# Nanobody mutations at the surface of a DUF1707 domain-containing protein

The target is a DUF1707 domain-containing protein from Streptomonospora. The binding site spans strands and loops bearing tyrosines, small residues and basic side chains, together with neighbouring helices. All structures and binding outcomes here come from computational prediction rather than measurement.

Target sequence: MEQPPTPGPRKRVSDAEREETAKHLGDAFAEGRLDLEEFDRRNTAAHEAVFDDELRDLVTDLPAPGEGAATPHRRSPAVEEDVVELFTEMATLRRRGDWAVPRRLRVSSRYGGVRLDMGEATIRHPVVEIELAVHAAGTLLVLPEGATANVDELRTKYANVYSKVAAAPRSDAVHFVVRGETYAGSVRIRYARGRKR

Starting nanobody sequence: QVQLQESGGGLVQAGGSLRLSCAASGSIDSDYEMTWYRQAPGKQREWVATMTAGGIAIYASSVEGRFTLSRDNAKNTVYLQMNSLKPEDTAVYYCNLFDWDGEYWGQGTQVTVSS

Structure prediction before any mutation:
Amino acid sequence: MEQPPTPGPRKRVSDAEREETAKHLGDAFAEGRLDLEEFDRRNTAAHEAVFDDELRDLVTDLPAPGEGAATPHRRSPAVEEDVVELFTEMATLRRRGDWAVPRRLRVSSRYGGVRLDMGEATIRHPVVEIELAVHAAGTLLVLPEGATANVDELRTKYANVYSKVAAAPRSDAVHFVVRGETYAGSVRIRYARGRKR
Amino acid sequence: QVQLQESGGGLVQAGGSLRLSCAASGSIDSDYEMTWYRQAPGKQREWVATMTAGGIAIYASSVEGRFTLSRDNAKNTVYLQMNSLKPEDTAVYYCNLFDWDGEYWGQGTQVTVSS
Repeated sequence: MEQPPTPGPRKRVSDAEREETAKHLGDAFAEGRLDLEEFDRRNTAAHEAVFDDELRDLVTDLPAPGEGAATPHRRSPAVEEDVVELFTEMATLRRRGDWAVPRRLRVSSRYGGVRLDMGEATIRHPVVEIELAVHAAGTLLVLPEGATANVDELRTKYANVYSKVAAAPRSDAVHFVVRGETYAGSVRIRYARGRKR
Repeated sequence: QVQLQESGGGLVQAGGSLRLSCAASGSIDSDYEMTWYRQAPGKQREWVATMTAGGIAIYASSVEGRFTLSRDNAKNTVYLQMNSLKPEDTAVYYCNLFDWDGEYWGQGTQVTVSS
């Protein structure tokens, strides 16, 4: 009987090895290297893997952990296109008061919540783009009264998007475009209310 | 303002069951989500299950079929029934409430599953 060539011996993986691969995939998602659908697929496969080649195959197209040559979260904050990248691993990422909102804001979170209060913020752009890559934490966006927000390009898995703000852009108001992906953490968008104590 | 109290953790043998509770107090309307996360020593925090504001329960693949969420709206309490427990379920379990004012976290309750 003819046998196909066998790859080298396969070794069964430990729970620690599955978790390490899952961490690697989560980092790639937070860095924007995987979209939500691909992350969900690979993360599920990592938790179900039995053999070392199964885990290895899930990350072969990604940089090794800690290899930063192409990671987007290491961008300079003073980018010419008024793009700001915010990252948190564990702590809640908060902005409130009179802060300057850039034209494009990229927010990545591994496990920390995100709370961006733009009710008193300085906004100099007619359109603000907010790109989310948030894992296992909630995102609250508080917009100035009268603003509008489009969420059609925001994708979620095991989570919901709740918006209490008008969707259609208006020529006399700031329009927010919220996009990207969240996993296991909902997004809530509302208007600022009067003064808070 | 909102305070969360987890309870129900403890030591159990593999194959056993535990029921966790997360009770929310303070000024809460019914439009909130409650989520269970867990974290074992030296590992990253893992999502376990979410009870959505609409009453839909969703689960991580690692626990689906073994864990069940239920909600008592009158008590603002979410329960996590954990059956067929494995040593891999050993962790501190954290309750999270997410509403229109932000996120709130409990202090955590230890679950230890011995083989």

Numbering is sequential along each chain rather than following an antibody scheme. Every mutation is in the 115-residue nanobody, and each trial is compared with the current lead, initially the starting design.

## Trial 1: Gly102Val

Gly102Val is predicted to impair binding severely. This CDR3 glycine only grazes target Leu140, and the valine variant cannot be placed reliably on the target. The loop may depend on glycine's backbone freedom, so the starting design remains the current lead.

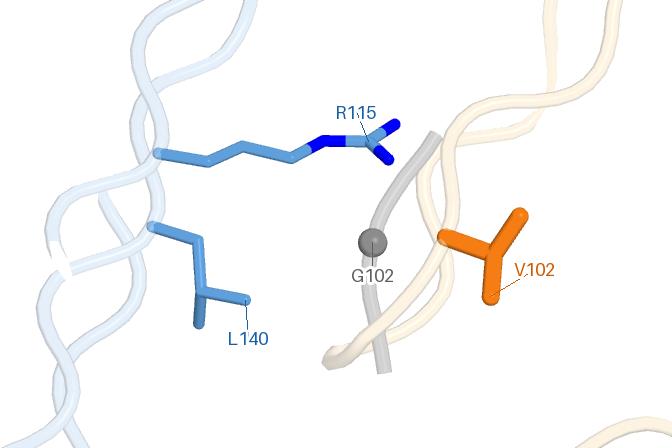
Gly102Val near target Arg115 and Leu140, with the old side chain in gray, the new one in orange and target residues in blue. Here and below, any dashes link polar atoms that lie close in one sampled model; a bond that most other predictions lack is treated as absent in the text.

## Trial 2: Phe98Asp

A large drop in predicted binding follows Phe98Asp in CDR3. The phenylalanine rests against target Gly138, Thr139, Leu140 and Arg188. Aspartate gives up that packing for a salt bridge and a backbone hydrogen bond to Arg188, suggesting that charge pairing cannot replace nonpolar coverage here.

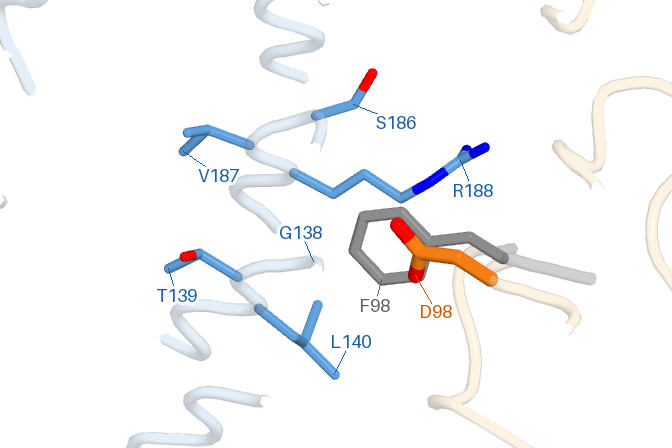
Phe98Asp with target Gly138, Thr139, Leu140 and Arg188.

## Trial 3: Phe98Glu and Asp99Tyr

Together, Phe98Glu and Asp99Tyr are predicted to impair binding greatly. No reliable bound arrangement emerges. Losing the phenylalanine's packing is a plausible cause, since Asp99 has only marginal contact with target Arg188, but the two effects cannot be separated.

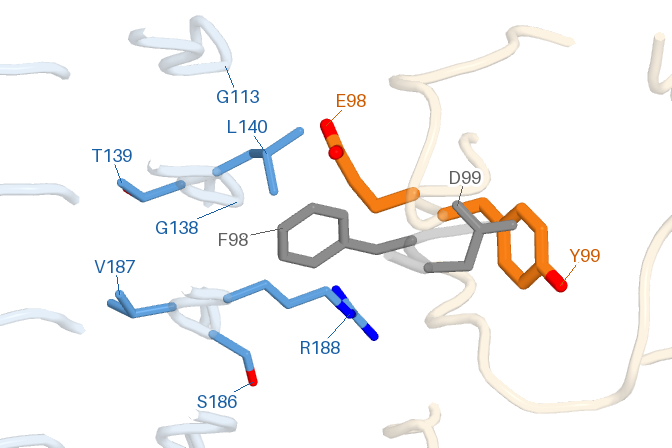
Phe98Glu and Asp99Tyr with target Gly138, Thr139, Leu140 and Arg188.

## Trial 4: Glu33Ile and Trp100Phe

Predicted binding falls sharply with Glu33Ile and Trp100Phe. In CDR1, isoleucine trades the glutamate's hydrogen bond to target Ser186 for packing against Tyr162 and Arg188. In CDR3, phenylalanine keeps the tryptophan's contacts with target Tyr162, Lys164, Arg188 and Arg190 but no longer reaches Ile189. Either loss could contribute.

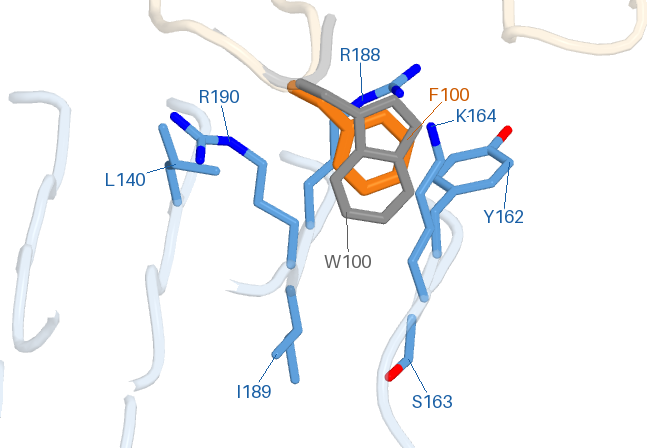
Trp100Phe with target Tyr162, Lys164, Arg188, Ile189 and Arg190.

## Trial 5: Tyr32Arg

Tyr32Arg is predicted to improve binding, and the variant becomes the current lead. Both the old and new CDR1 residues merely brush target Arg188, so the contacts do not explain the gain.

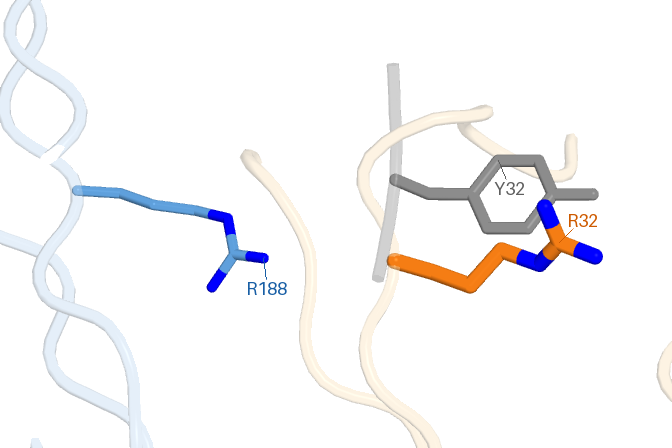
Tyr32Arg beside target Arg188.

## Trial 6: Asp31Asn and Thr50Ser

Combining Asp31Asn with Thr50Ser is expected to impair binding substantially. CDR1 residue 31 keeps its backbone hydrogen bond to target Arg188, and CDR2 residue 50 stays in faint contact with target Ala184. Elsewhere, nanobody Glu103 loses a hydrogen bond to the backbone of target Gly113. Removing negative charge near a basic surface may be costly, although neither mutation is tested alone.

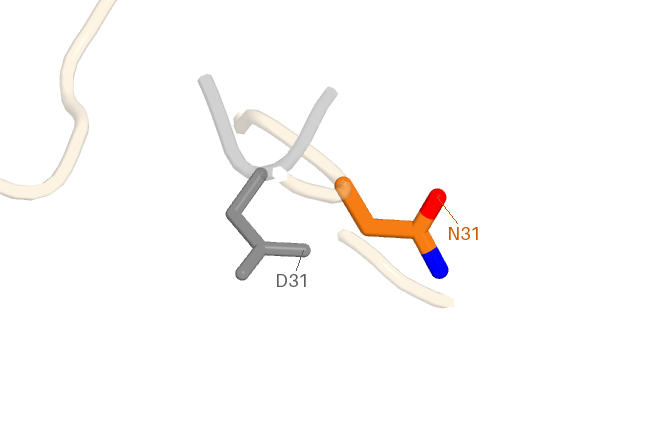
Asp31Asn, with no target residue close enough to be drawn.

## Trial 7: Trp100Thr

With Trp100Thr, predicted binding is far poorer. Threonine keeps the backbone hydrogen bond to target Arg190 and adds a hydrogen bond to Arg193, but the indole's broad packing against Tyr162, Lys164 and Arg188 through Arg190 disappears. Nanobody Asp31 gains a salt bridge to target Lys164 and nanobody Ala53 meets target Tyr162, while the Glu103 bond to target Gly113 is lost. A small neutral side chain apparently offers too little in exchange for the ring.

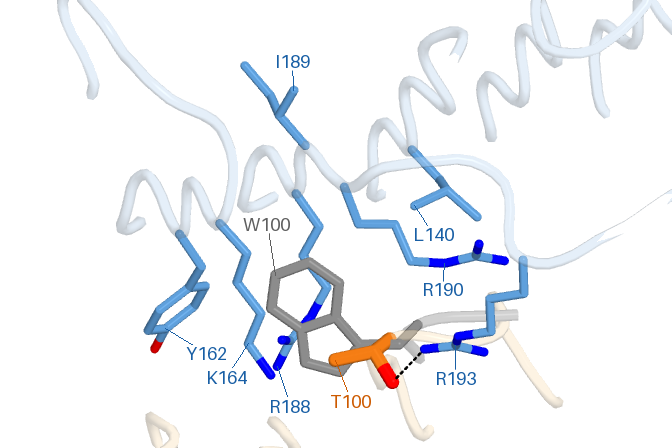
Trp100Thr with target Tyr162, Lys164, Arg188, Arg190 and Arg193.

## Trial 8: Ile58Trp

In CDR2, Ile58Trp is predicted to improve binding and is carried forward alongside Arg32. Isoleucine contacts target Tyr158 and Ala184, whereas tryptophan lies against Tyr158 and Ala159, a loop that probably suits a broad, flat ring. Nanobody Arg45 also gains a hydrogen bond to the backbone of target Tyr111. The gain comes despite loss of the Glu103 bond to target Gly113 and a like-charge approach between nanobody Glu88 and target Asp15.

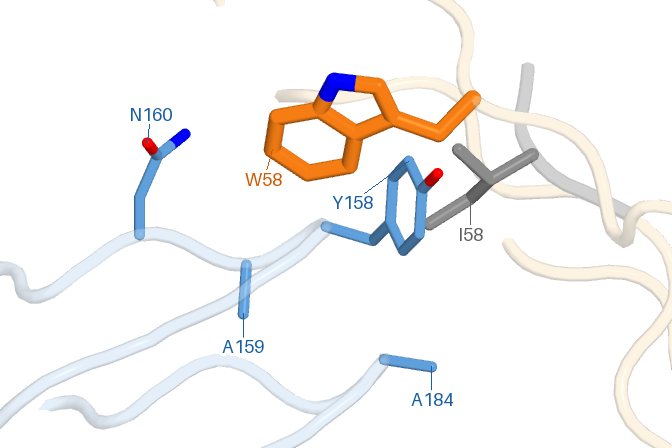
Ile58Trp with target Tyr158, Ala159, Asn160 and Ala184.

## Trial 9: Ala53Pro and Gly102Tyr

The pair Ala53Pro and Gly102Tyr is predicted to impair binding. In CDR2, proline meets target Tyr162 where alanine has no consistent contact. Tyrosine at 102 skims target Arg115 instead of Leu140. Both mutations restrict the backbone, which may outweigh the added packing, and neither is retained.

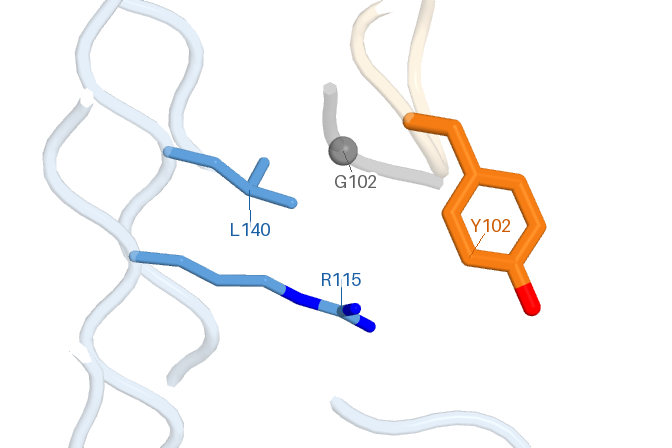
Gly102Tyr near target Arg115 and Leu140.

## Trial 10: Ala53Gly and Trp100Asp

Predicted binding improves with Ala53Gly and Trp100Asp, and both join the current lead. Residue 53 has no persistent target contact before or after. Asp100 loses the tryptophan's packing with target Tyr162 and Ile189 but forms salt bridges to Lys164 and Arg188, while still lying against Lys164 and Arg190 and keeping the backbone bond to Arg190. Nanobody Asp31 also pairs with target Lys164, and Trp58 reaches target Asn160.

Unlike neutral threonine, aspartate complements this basic cluster, which may compensate for the missing ring. The contribution of Gly53 remains unresolved.

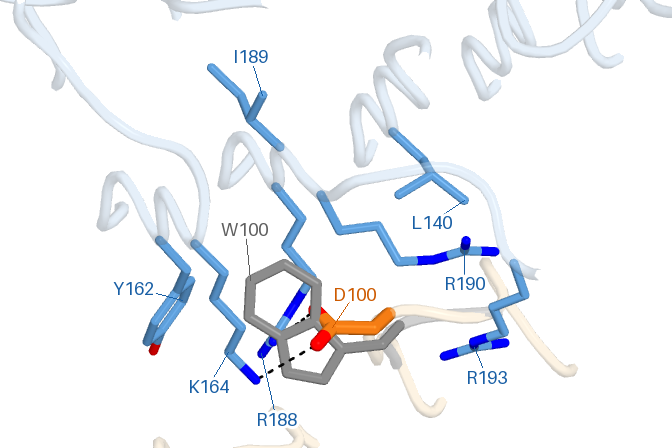
Trp100Asp with target Lys164, Arg188, Arg190 and Arg193.

## Trial 11: Thr52Tyr

Thr52Tyr is predicted to impair binding markedly. The CDR2 threonine lightly touches target Asn160 and Tyr162, while tyrosine covers Tyr158, Ala159 and Asn160 and hydrogen-bonds to the Tyr158 backbone. However, nanobody Trp58 loses target Asn160, and nanobody Asp31 loses its salt bridge to target Arg188. The new ring may compete for the surface Trp58 already occupies.

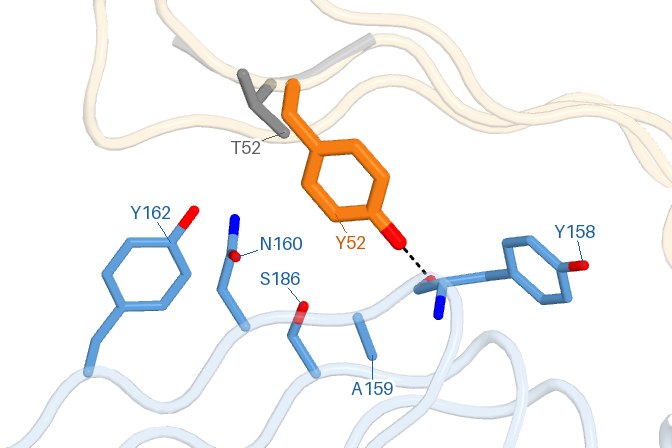
Thr52Tyr with target Tyr158, Ala159, Asn160 and Tyr162.

## Trial 12: Arg32Tyr

The reversion Arg32Tyr leaves predicted binding essentially unchanged. Contact with target Arg188 stays marginal, and nanobody Arg45 gains packing against target Tyr111. The current lead keeps Arg32, although its earlier advantage is not evident in this background.

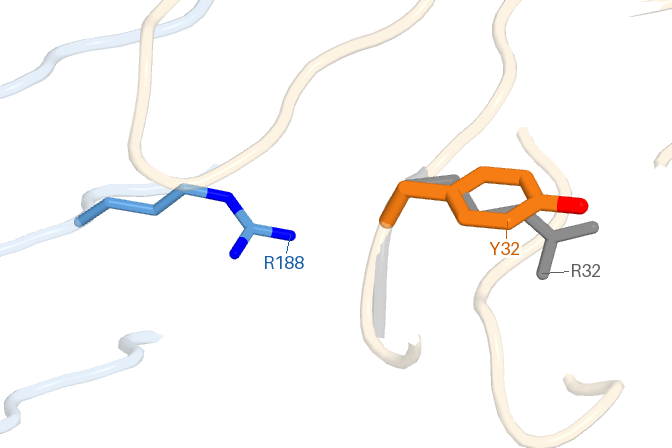
Arg32Tyr beside target Arg188.

## Trial 13: Phe98Tyr

For Phe98Tyr, the prediction is a large impairment of binding. Tyrosine preserves the current lead's packing against target Gly138, Ser186 and Arg188 and its backbone bond to Arg188. Packing against Thr139 gives way to a hydrogen bond with that residue's backbone. The site seems to accommodate a polar group poorly, even one that finds a partner.

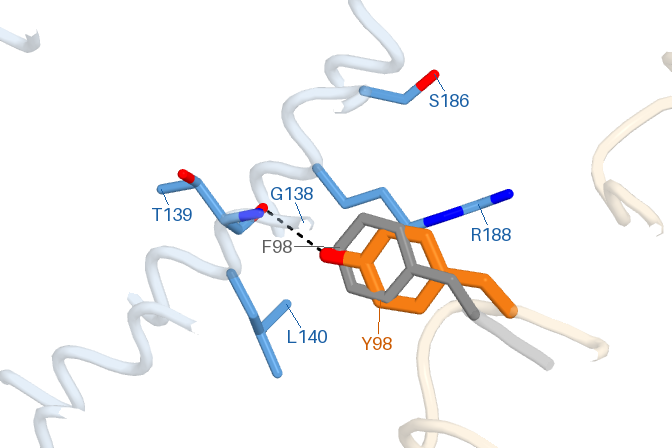
Phe98Tyr with target Gly138, Thr139, Ser186 and Arg188.

## Trial 14: Trp58Tyr

Trp58Tyr is expected to impair binding. Tyrosine keeps contact with target Tyr158 but not with Ala159 or Asn160, suggesting that the smaller ring covers too little of the loop. Trp58 stays in the current lead.

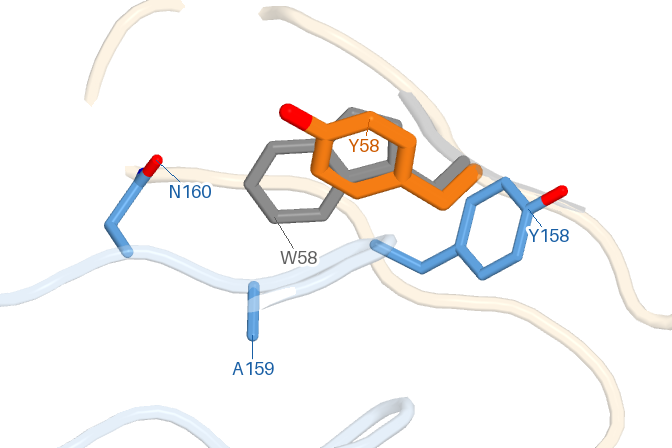
Trp58Tyr with target Tyr158, Ala159 and Asn160.

## Trial 15: Trp58Ser

Predicted binding declines steeply with Trp58Ser. Serine holds none of the tryptophan's contacts with target Tyr158, Ala159 and Asn160, and nanobody Ser61 also loses target His47. Together with the isoleucine and tyrosine results, this points to a need for broad coverage at position 58.

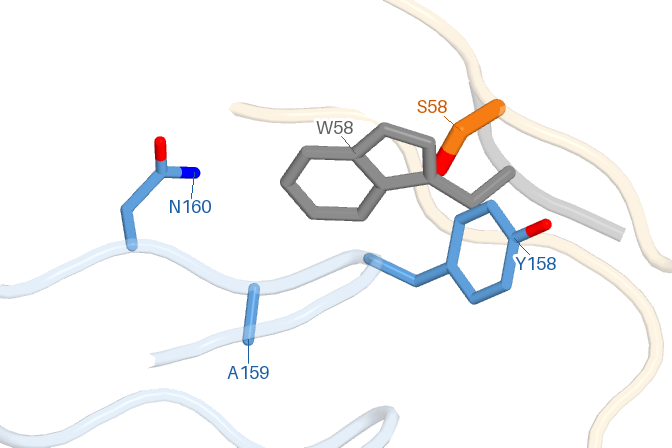
Trp58Ser with target Tyr158, Ala159 and Asn160.

## Trial 16: Phe98Met

Phe98Met is predicted to impair binding, though less drastically than Phe98Tyr. Methionine keeps the contacts with target Gly138, Thr139 and Arg188 and exchanges Ser186 for Leu140, while nanobody Asp31 loses its salt bridge to Arg188. A flexible nonpolar chain appears to be only a partial substitute for the rigid ring, and Phe98 is retained.

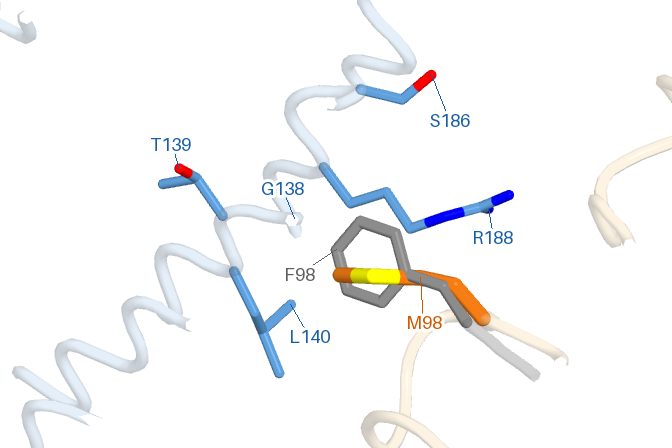
Phe98Met with target Gly138, Thr139, Leu140, Ser186 and Arg188.

## Final design

The best design comes from trial 10 and carries Tyr32Arg, Ala53Gly, Ile58Trp and Trp100Asp. It is predicted to bind far better than the starting nanobody, and its interface is modelled with confidence.

Final sequence: QVQLQESGGGLVQAGGSLRLSCAASGSIDSDREMTWYRQAPGKQREWVATMTGGGIAWYASSVEGRFTLSRDNAKNTVYLQMNSLKPEDTAVYYCNLFDDDGEYWGQGTQVTVSS

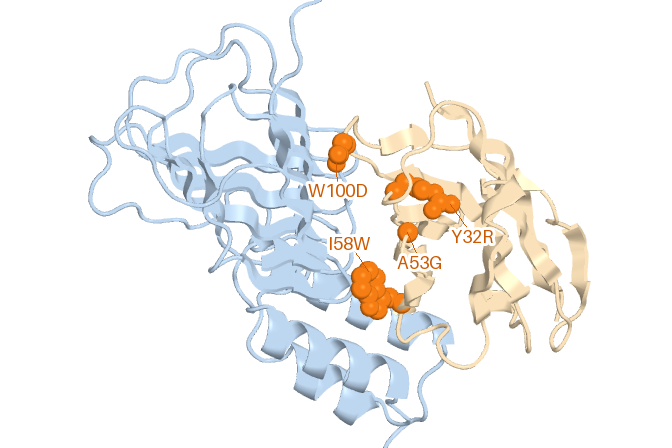
The whole final complex, with the target in pale blue, the nanobody in pale orange and side chains that differ from the start as orange spheres.

## What the target wants from a binder

The predictions favor two aromatic anchors in the nanobody. Phenylalanine at 98 covers target Gly138, Thr139, Ser186 and Arg188, and tryptophan at 58 spans target Tyr158 through Asn160. Each outperforms every alternative tried at its position.

They also favor acidic side chains facing the target's basic cluster. Nanobody Asp31 and Asp100 pair with Lys164 and Arg188, and Asp101 pairs with Arg190 and Arg193. Nanobody Glu33 adds hydrogen bonds to target Tyr162 and Ser186, while framework Tyr37 and Trp47 contact target Ala136 and Tyr183, respectively. None of these residues is tested in isolation in the final design.

The changes to avoid, according to the predictions, are charged or hydroxyl-bearing side chains at 98, smaller ones at 58, a small neutral one at 100, a bulky ring at 52 and probably any replacement of Gly102. Position 32 accepts arginine or tyrosine in the final background. New hydrogen bonds or salt bridges tend not to help when they cost an anchor its packing.